# A minibinder for Mucor glutathione S-transferase

A phenylalanine stands at the start of a helix in glutathione S-transferase from Mucor, with a tryptophan and a proline about one turn further on. These rings form part of the site addressed here by a helical minibinder of 90 residues.

Target sequence: MSEFEGSKIYYFKNIGNNPILGRGDPLRLFFNDAGISFEYVRVTFAEWPEMKQKLIQDGHRMPTLPYLFTKENKFYGTTAPLLRYISKKLNKYIPKDPEEEYLADAYADLYLDWMSKWVEAFLSKESDAMSNYENEYCASQHANWNNILGDKKGPFIFGDEISYTDFLLYHQLNNDFGAKVNADKYPRIAEFVKAIQNRPSLQKHFETEKKEFNDIQNEKDQ

Starting binder sequence: SEAEVDFFARIILDLMNSKEVKAIARSNLSAEEKKEAIRKELKKFADKHLTEEEAKSLFELIKTNKELGIFYEAMMDAVIDGNLESYLFR

In silico complex, binder last:
Amino acid sequence: MSEFEGSKIYYFKNIGNNPILGRGDPLRLFFNDAGISFEYVRVTFAEWPEMKQKLIQDGHRMPTLPYLFTKENKFYGTTAPLLRYISKKLNKYIPKDPEEEYLADAYADLYLDWMSKWVEAFLSKESDAMSNYENEYCASQHANWNNILGDKKGPFIFGDEISYTDFLLYHQLNNDFGAKVNADKYPRIAEFVKAIQNRPSLQKHFETEKKEFNDIQNEKDQ
Amino acid sequence: SEAEVDFFARIILDLMNSKEVKAIARSNLSAEEKKEAIRKELKKFADKHLTEEEAKSLFELIKTNKELGIFYEAMMDAVIDGNLESYLFR
């Protein structure tokens, strides 16, 4: 059994009334695909400062969301570095070739930059911020990632075997609910998305996600 | 209520991401002057985006609700330090 079995993963509650938004969801995708059980603990914005201070007082040096505690109370923070670390511990979800491992690091950085651009647009009160993001930055990312996916036979970034970077890319695409990918223009992204969505190991995750969306909608309708 | 606190926490976060607050954060003002300027911007932001009743509730809860008050101060510190996103996410 993995040392990560039964971990508690902490992330924000309902950013934009959507349970999948933000940097926490790649951890859920990864854990579900790997068959590692976990609890996903939702944190409100107002709760976070005191929780963060408690983590600092307890000696944790990267007290940001998401973070994870194992069953043995070992702390792990961040998103991409944590997924990379777990992938190495599992000897799975990471390319073995040194050049591809470098590319995985670089692609994780691209994901983080993209997520930051999305956050900036999503939180902006400027009336054209989201449309500018969608038409300029997001569109350029769709073109670039279709090319990256096209460098291999697919359906995943490094070929026929999934890596932690595929969960990052899938999440960003899914996170952009208002910036749908043009499947006719970007067929490799479309193929990639379907490949993730058809993974047997993720079907329970997608059922959970659907239930969470329905629960949020029911609360709004009351 | 928790729902009301969450609503106002989002209003505070929206303010901190406004162009007006970002300009204050980048200015040559002292940290105390920046905080005062941001407090004035919250008043303007509330007047623009909230009903009169909501604005009254926001300012009352900042004073009386411990979690929201702490959140407001933490967000001002984070935006002044240029650390808003990294304070929340990594």
């Amino acid at each position: 059994m993995s040392e990560f079995e039964g971990s508690k993963i902490y992330y924000f509650k309902n950013i934009g009334n959507n349970p999948i938004l933000g940097r926490g969801d790649p951890l859920r995708l990864f854990f579900n695909d790997a068959g590692i059980s976990f609890e996903y603990v939702r944190v409100t914005f107002a709760e976070w400062p005191e929780m963060k201070q408690k983590l600092i007082q307890d000696g944790h040096r990267m007290p940001t969301l998401p973070y994870l505690f194992t069953k043995e109370n070992k702390f792990y923070g961040t998103t991409a570095p944590l997924l990379r670390y777990i992938s190495k511990k599992l000897n799975k979800y990471i390319p073995k070739d040194p050049e591809e491992e470098y590319l995985a690091d670089a692609y994780a950085d691209l994901y983080l930059d993209w997520m930051s651009k999305w956050v900036e647009a999503f939180l902006s009160k400027e009336s054209d911020a989201m449309s500018n993001y969608e038409n300029e930055y997001c569109a350029s990312q769709h073109a670039n990632w279709n090319n990256i996916l096209g460098d291999k036979k697919g359906p995943f970034i490094f070929g026929d075997e999934i890596s932690y970077t595929d969960f990052l890319l899938y999440h960003q695409l899914n996170n952009d609910f208002g910036a749908k990918v043009n499947a006719d223009k970007y067929p490799r992204i479309a193929e990639f998305v379907k490949a993730i969505q058809n993974r047997p190991s993720l079907q329970k995750h997608f059922e959970t996600e659907k239930k969470e969306f329905n629960d949020i909608q029911n609360e709004k309708d009351q | 209520s928790e729902a009301e606190v969450d609503f106002f926490a989002r209003i505070i976060l929206d303010l901190m991401n406004s162009k007006e607050v970002k300009a204050i954060a980048r200015s040559n003002l002292s940290a105390e002057e920046k905080k005062e300027a941001i407090r004035k911007e919250l008043k303007k932001f509330a007047d623009k985006h909230l009903t009169e009743e909501e604005a009254k509730s926001l300012f009352e809860l900042i004073k009386t609700n411990k979690e929201l008050g702490i959140f407001y101060e933490a967000m001002m510190d984070a935006v002044i330090d240029g650390n808003l996103e990294s304070y929340l996410f990594r």

Every complex described is a model, and every binding outcome is computed rather than measured. Each design is made from, and compared with, the best one so far, called the template. The starting binder is the first template.

## F71->S

F71->S is worth a look, because it is predicted to impair binding severely. In helix 5 of the binder, F71 rests against target F45, A46 and P49. With serine, the binder has no reliable placement, probably because a small polar group cannot cover this nonpolar patch.

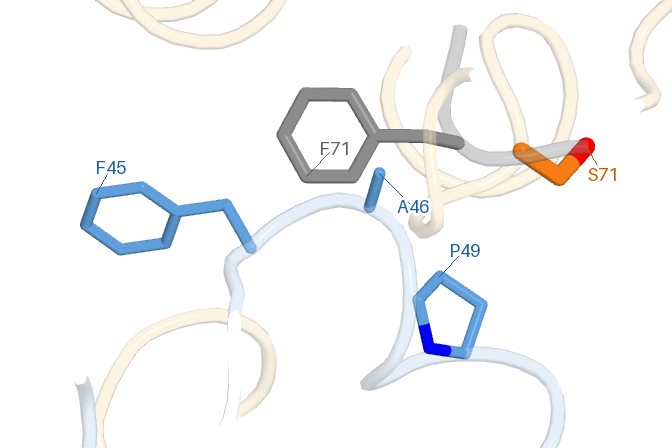
F71->S laid onto the template's pose, with the old side chain gray, the new one orange and target F45, A46 and P49 blue. Throughout, dashed lines are the polar contacts of just the one model drawn; the text follows the consensus of the predictions, so the two can differ.

## L88->R

The L88->R variant shows greatly reduced predicted binding. Binder L88, in helix 6, lies against target F12 and makes a backbone-to-backbone hydrogen bond with target L65. Arginine yields no convincing complex, which suggests that its length and charge suit this spot poorly.

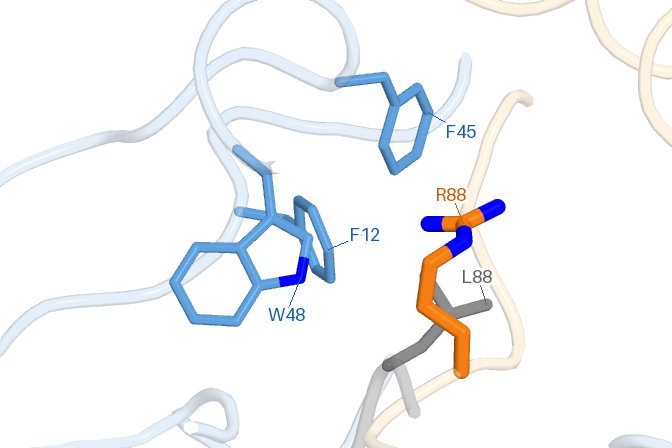
L88->R with target F12, F45 and W48.

## I70->A

For I70->A, predicted binding moves steeply downward. In helix 5, binder I70 leans on target P49 and E50. Alanine leaves the binding geometry uncertain, perhaps because a lone methyl group cannot span the gap.

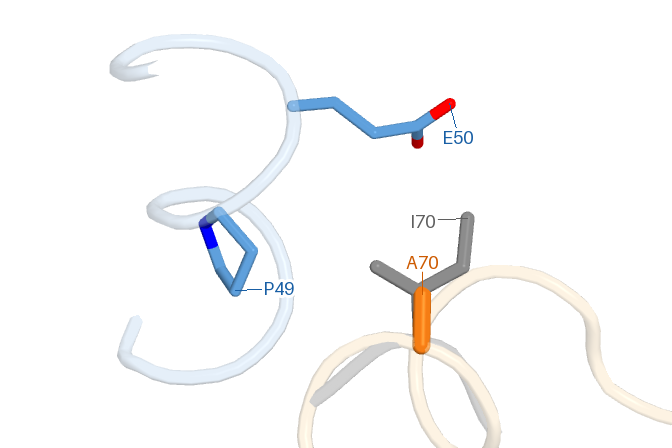
I70->A laid onto the template's pose, with target P49 and E50.

## A9->F

A9->F merits attention because it is expected to weaken binding greatly. Binder A9, in helix 1, only grazes target F45 and A46. Phenylalanine gives no dependable fit, so the light contact may mark a space too tight for a ring.

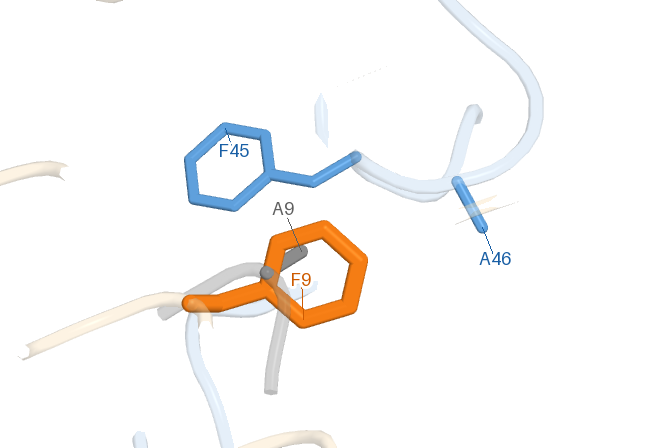
A9->F with target F45 and A46.

## E85->F

The E85->F variant shows reduced binding in the model. Binder E85, in helix 6, forms a salt bridge with target R23 and both touches and hydrogen-bonds to target S116. Phenylalanine exchanges these for contact with target V119, apparently a poor trade. Binder Y87 also stops packing against target W48, and binder F89 loses target F12 and I15.

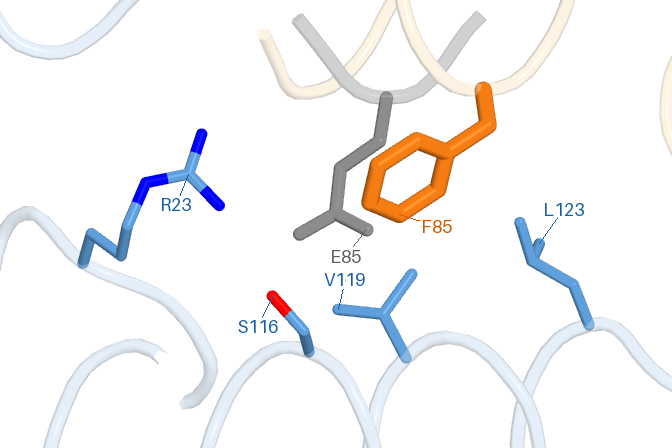
E85->F with target R23, S116, V119 and L123.

## F89->I

With F89->I, computed binding falls sharply. F89, in the binder's terminal loop, nestles among target Y11, F12, I15 and R23. Isoleucine is also hydrophobic but produces no trustworthy complex, implying that the ring's size or flatness matters.

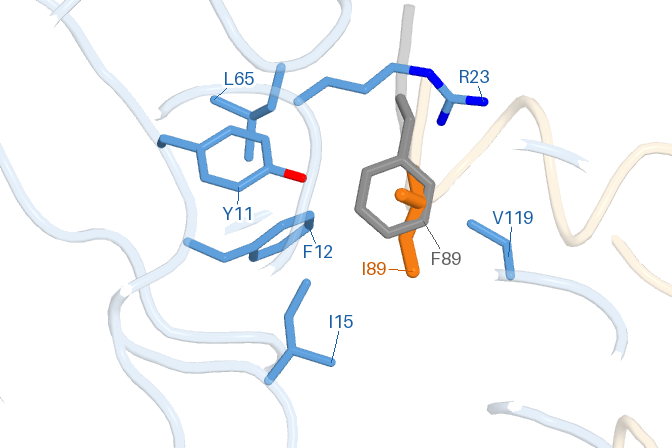
F89->I with target Y11, F12, I15, R23, L65 and V119.

## I11->Q

I11->Q deserves a look, because it is predicted to improve binding greatly. Binder I11, in helix 1, has no lasting contact with the target, whereas glutamine's amide hydrogen-bonds to target K125. Next door, binder R10 gains packing against target F122 and L123 and a hydrogen bond to the F122 backbone. These additions seem to outweigh the contact lost between binder F89 and target I15. This design becomes the template.

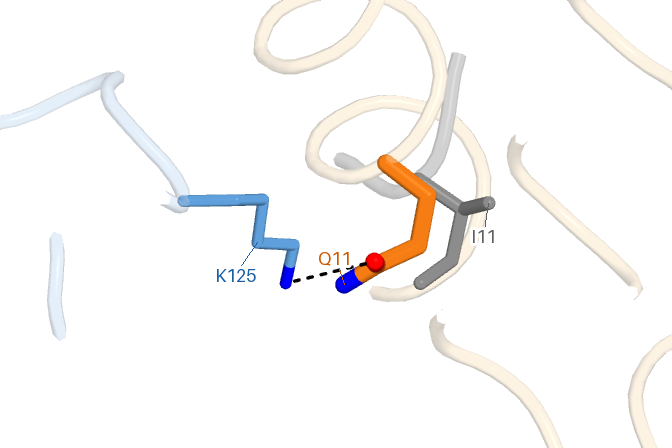
I11->Q with target K125.

## R10->F

The R10->F variant shows much weaker predicted binding. At this helix 1 position, phenylalanine still meets target F122 and L123 but cannot supply arginine's hydrogen bond to the F122 backbone. Binder N17 and K22 also lose their polar links to target E120, and binder E85 its packing against target S116. Nonpolar contact alone appears insufficient here.

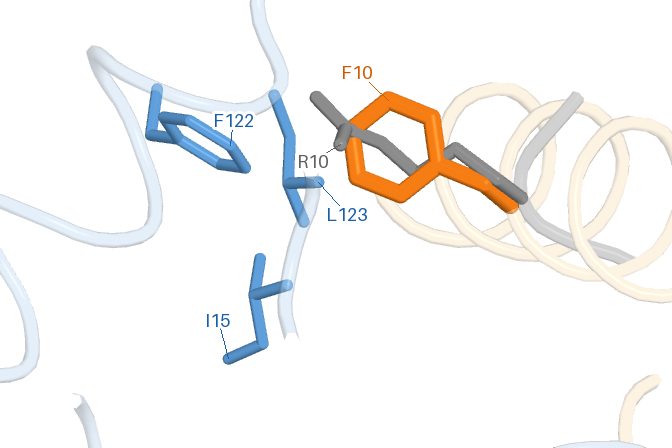
R10->F with target I15, F122 and L123.

## L88->V

For L88->V, the direction of modelled binding is sharply downward. Leucine's contact with target F12 and its backbone bond to target L65 give way to an unresolved arrangement. Since valine and arginine both fare badly, the position probably needs leucine's reach as well as its nonpolar character.

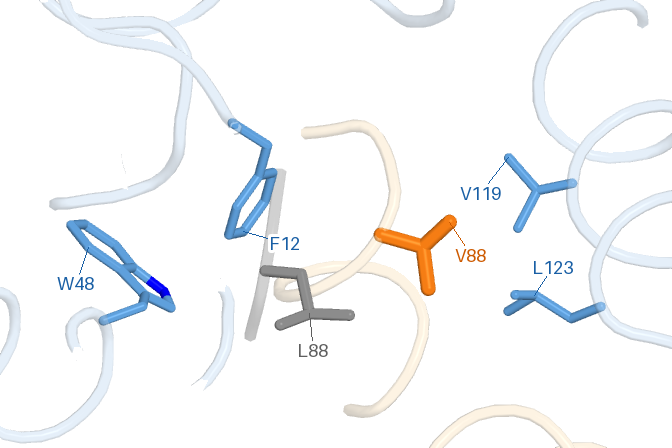
L88->V laid onto the template's pose, with target F12, W48, V119 and L123.

## E85->H

E85->H is of interest because it is predicted to impair binding severely. Histidine hydrogen-bonds to target R23 and touches target S116 and V119, but the salt bridge and the S116 hydrogen bond disappear. Binder R90 also loses a backbone hydrogen bond to target T79. A largely neutral ring seems a poor substitute for the carboxylate.

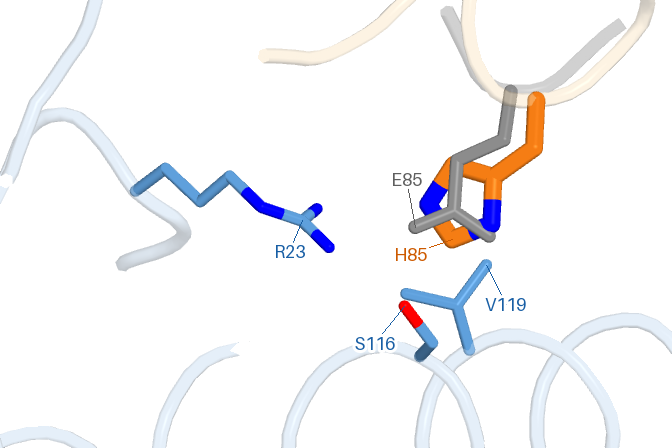
E85->H with target R23, S116 and V119.

## E85->R

The E85->R variant shows reduced computed binding. Arginine gives up the bridge to target R23, instead bonding to the backbone of target S116 and lying against target E120. Binder R10 loses its hold on target F122 and L123. New contacts may cushion the charge reversal: binder K19 pairs with target E126, and binder F89 reaches target I15 and F45.

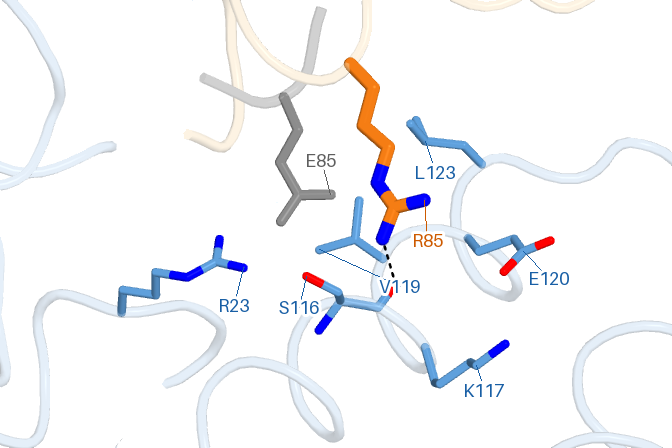
E85->R with target R23, S116, K117, V119, E120 and L123.

## F89->Q

With F89->Q, predicted binding drops steeply. In the current template, the binder's ring touches target F12, R23 and V119. Glutamine, like isoleucine, leaves the binder without a credible position, strengthening the case for an aromatic side chain.

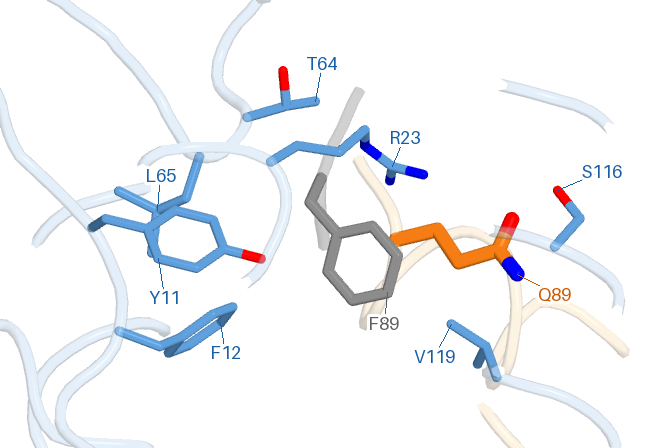
F89->Q with target Y11, F12, R23, T64, L65, S116 and V119.

## N17->W

N17->W is worth examining, because it is expected to improve binding. Binder N17, in helix 1, touches target L123 and hydrogen-bonds to the backbone of target E120. Tryptophan forfeits that bond but spreads across target V119, E120 and L123, and the broader coverage plausibly repays the loss. This design, carrying Q11 and W17, becomes the template.

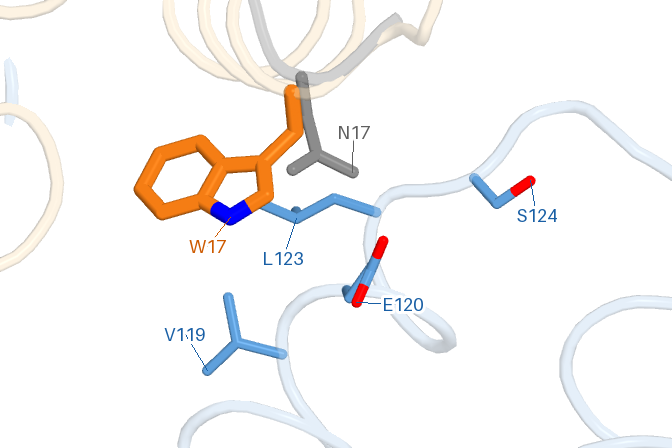
N17->W with target V119, E120, L123 and S124.

## W17->S

The W17->S variant shows weaker predicted binding. Serine retains target L123 but loses V119 and E120. Binder D14 also parts from L123, while binder D6 gains contact with target T44. Both serine and asparagine rank below tryptophan, consistent with a preference for a broad side chain.

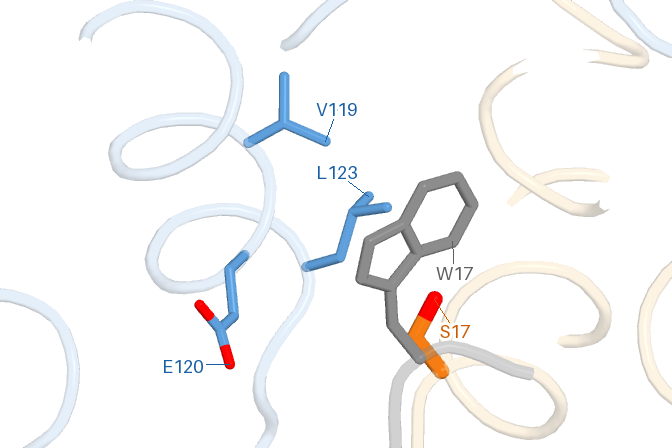
W17->S with target V119, E120 and L123.

## D6->E

For D6->E, predicted binding shows no clear movement. Binder D6, in helix 1, forms a salt bridge with target K13. The longer glutamate instead lies against target T44 and F45 and hydrogen-bonds to the backbone of target F45 and A46, while binder E2 also meets T44. The two arrangements seem comparable, and the template keeps D6.

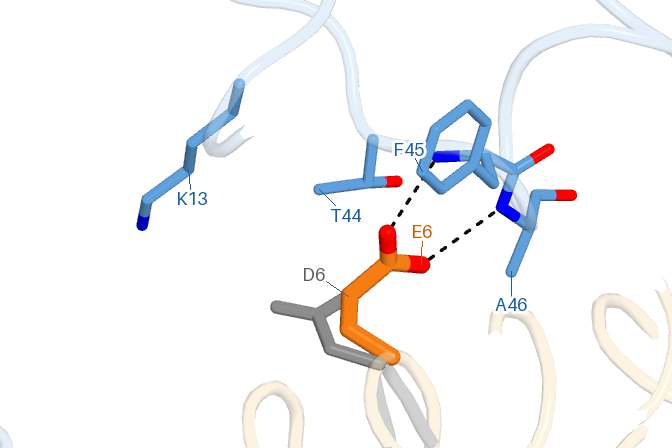
D6->E with target K13, T44, F45 and A46.

## F71->G

F71->G merits a look, because it is predicted to weaken binding greatly. Glycine removes the ring that covers target F45, A46 and P49, and no well-defined complex emerges. It may also loosen helix 5, although lost packing would explain both this result and that of serine.

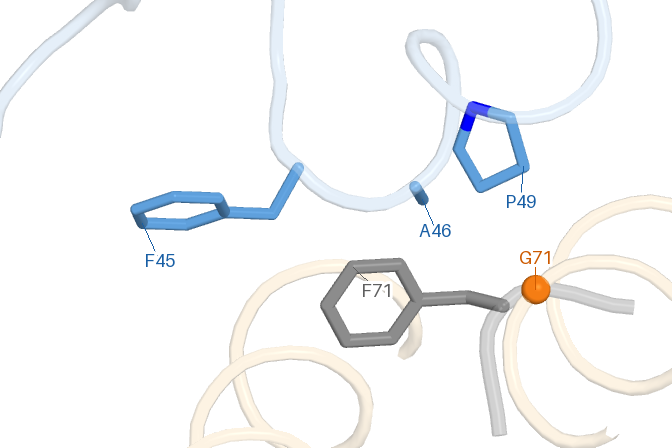
F71->G with target F45, A46 and P49.

## E85->P

The E85->P variant shows far weaker modelled binding. Proline has no carboxylate for target R23 and S116, and the binder can no longer be placed with assurance. Lacking a backbone amide hydrogen, proline may also disturb helix 6.

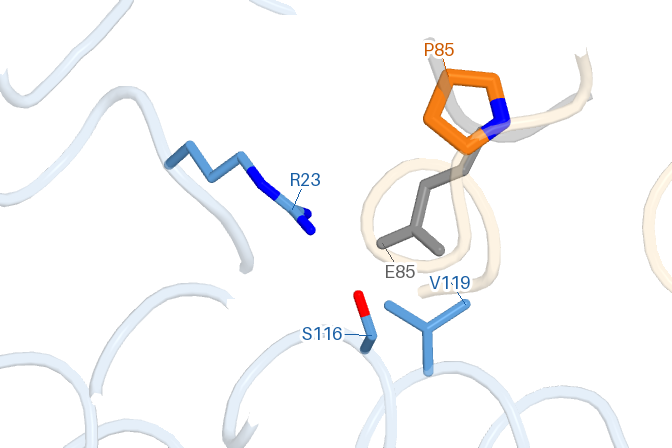
E85->P laid onto the template's pose, with target R23, S116 and V119.

## K22->R

With K22->R, computed binding stays about level. Binder K22, in helix 2, forms a salt bridge with target E120. Arginine preserves it and adds packing against the same residue, suggesting that the shared charge matters more than shape. The template keeps K22.

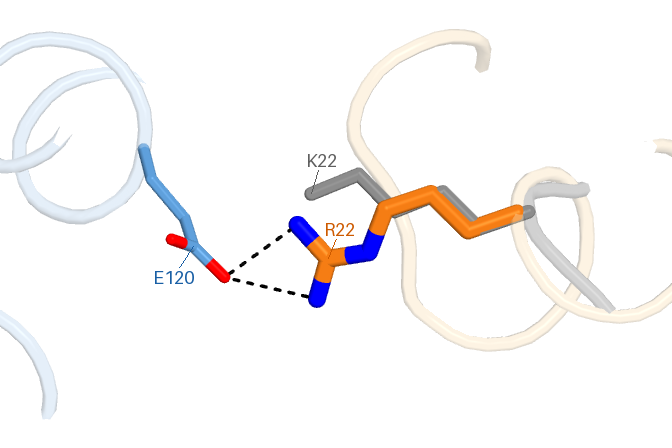
K22->R with target E120.

## What the target asks of a binder

The best design overall is I11->Q/N17->W. Its interface is modelled with confidence, and its predicted binding is far better than that of the starting binder.

Final binder sequence: SEAEVDFFARQILDLMWSKEVKAIARSNLSAEEKKEAIRKELKKFADKHLTEEEAKSLFELIKTNKELGIFYEAMMDAVIDGNLESYLFR

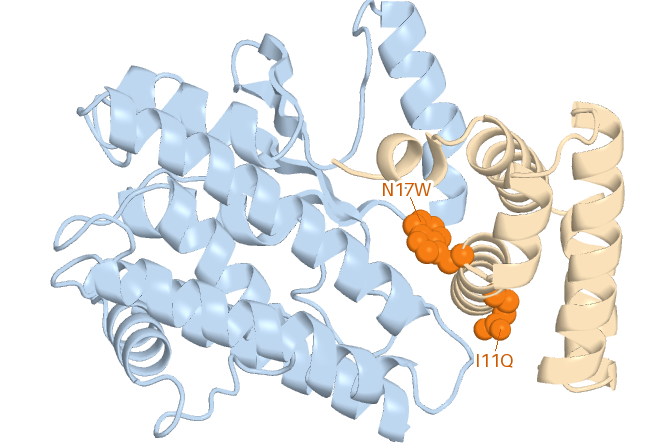
The whole final complex, with the target pale blue, the binder pale orange and the side chains from I11->Q/N17->W as orange spheres.

The predictions favor well-fitted nonpolar side chains at four binder positions: I70 and F71 over the target helix bearing F45 and P49, and L88 and F89 beside target F12. Every replacement tried at these positions is very costly, even those that remain hydrophobic. At binder position 85, glutamate facing target R23 and S116 ranks above all the alternatives tried.

Along binder helix 1, the models prefer arginine at 10 for the backbone of target F122, glutamine at 11 for target K125, and tryptophan at 17 across target V119, E120 and L123. They accept either acidic residue at binder position 6, and lysine or arginine at 22. They argue against shrinking the nonpolar anchors, placing a bulky ring at position 9, or trading the polar bonds of positions 10 and 85 for packing alone.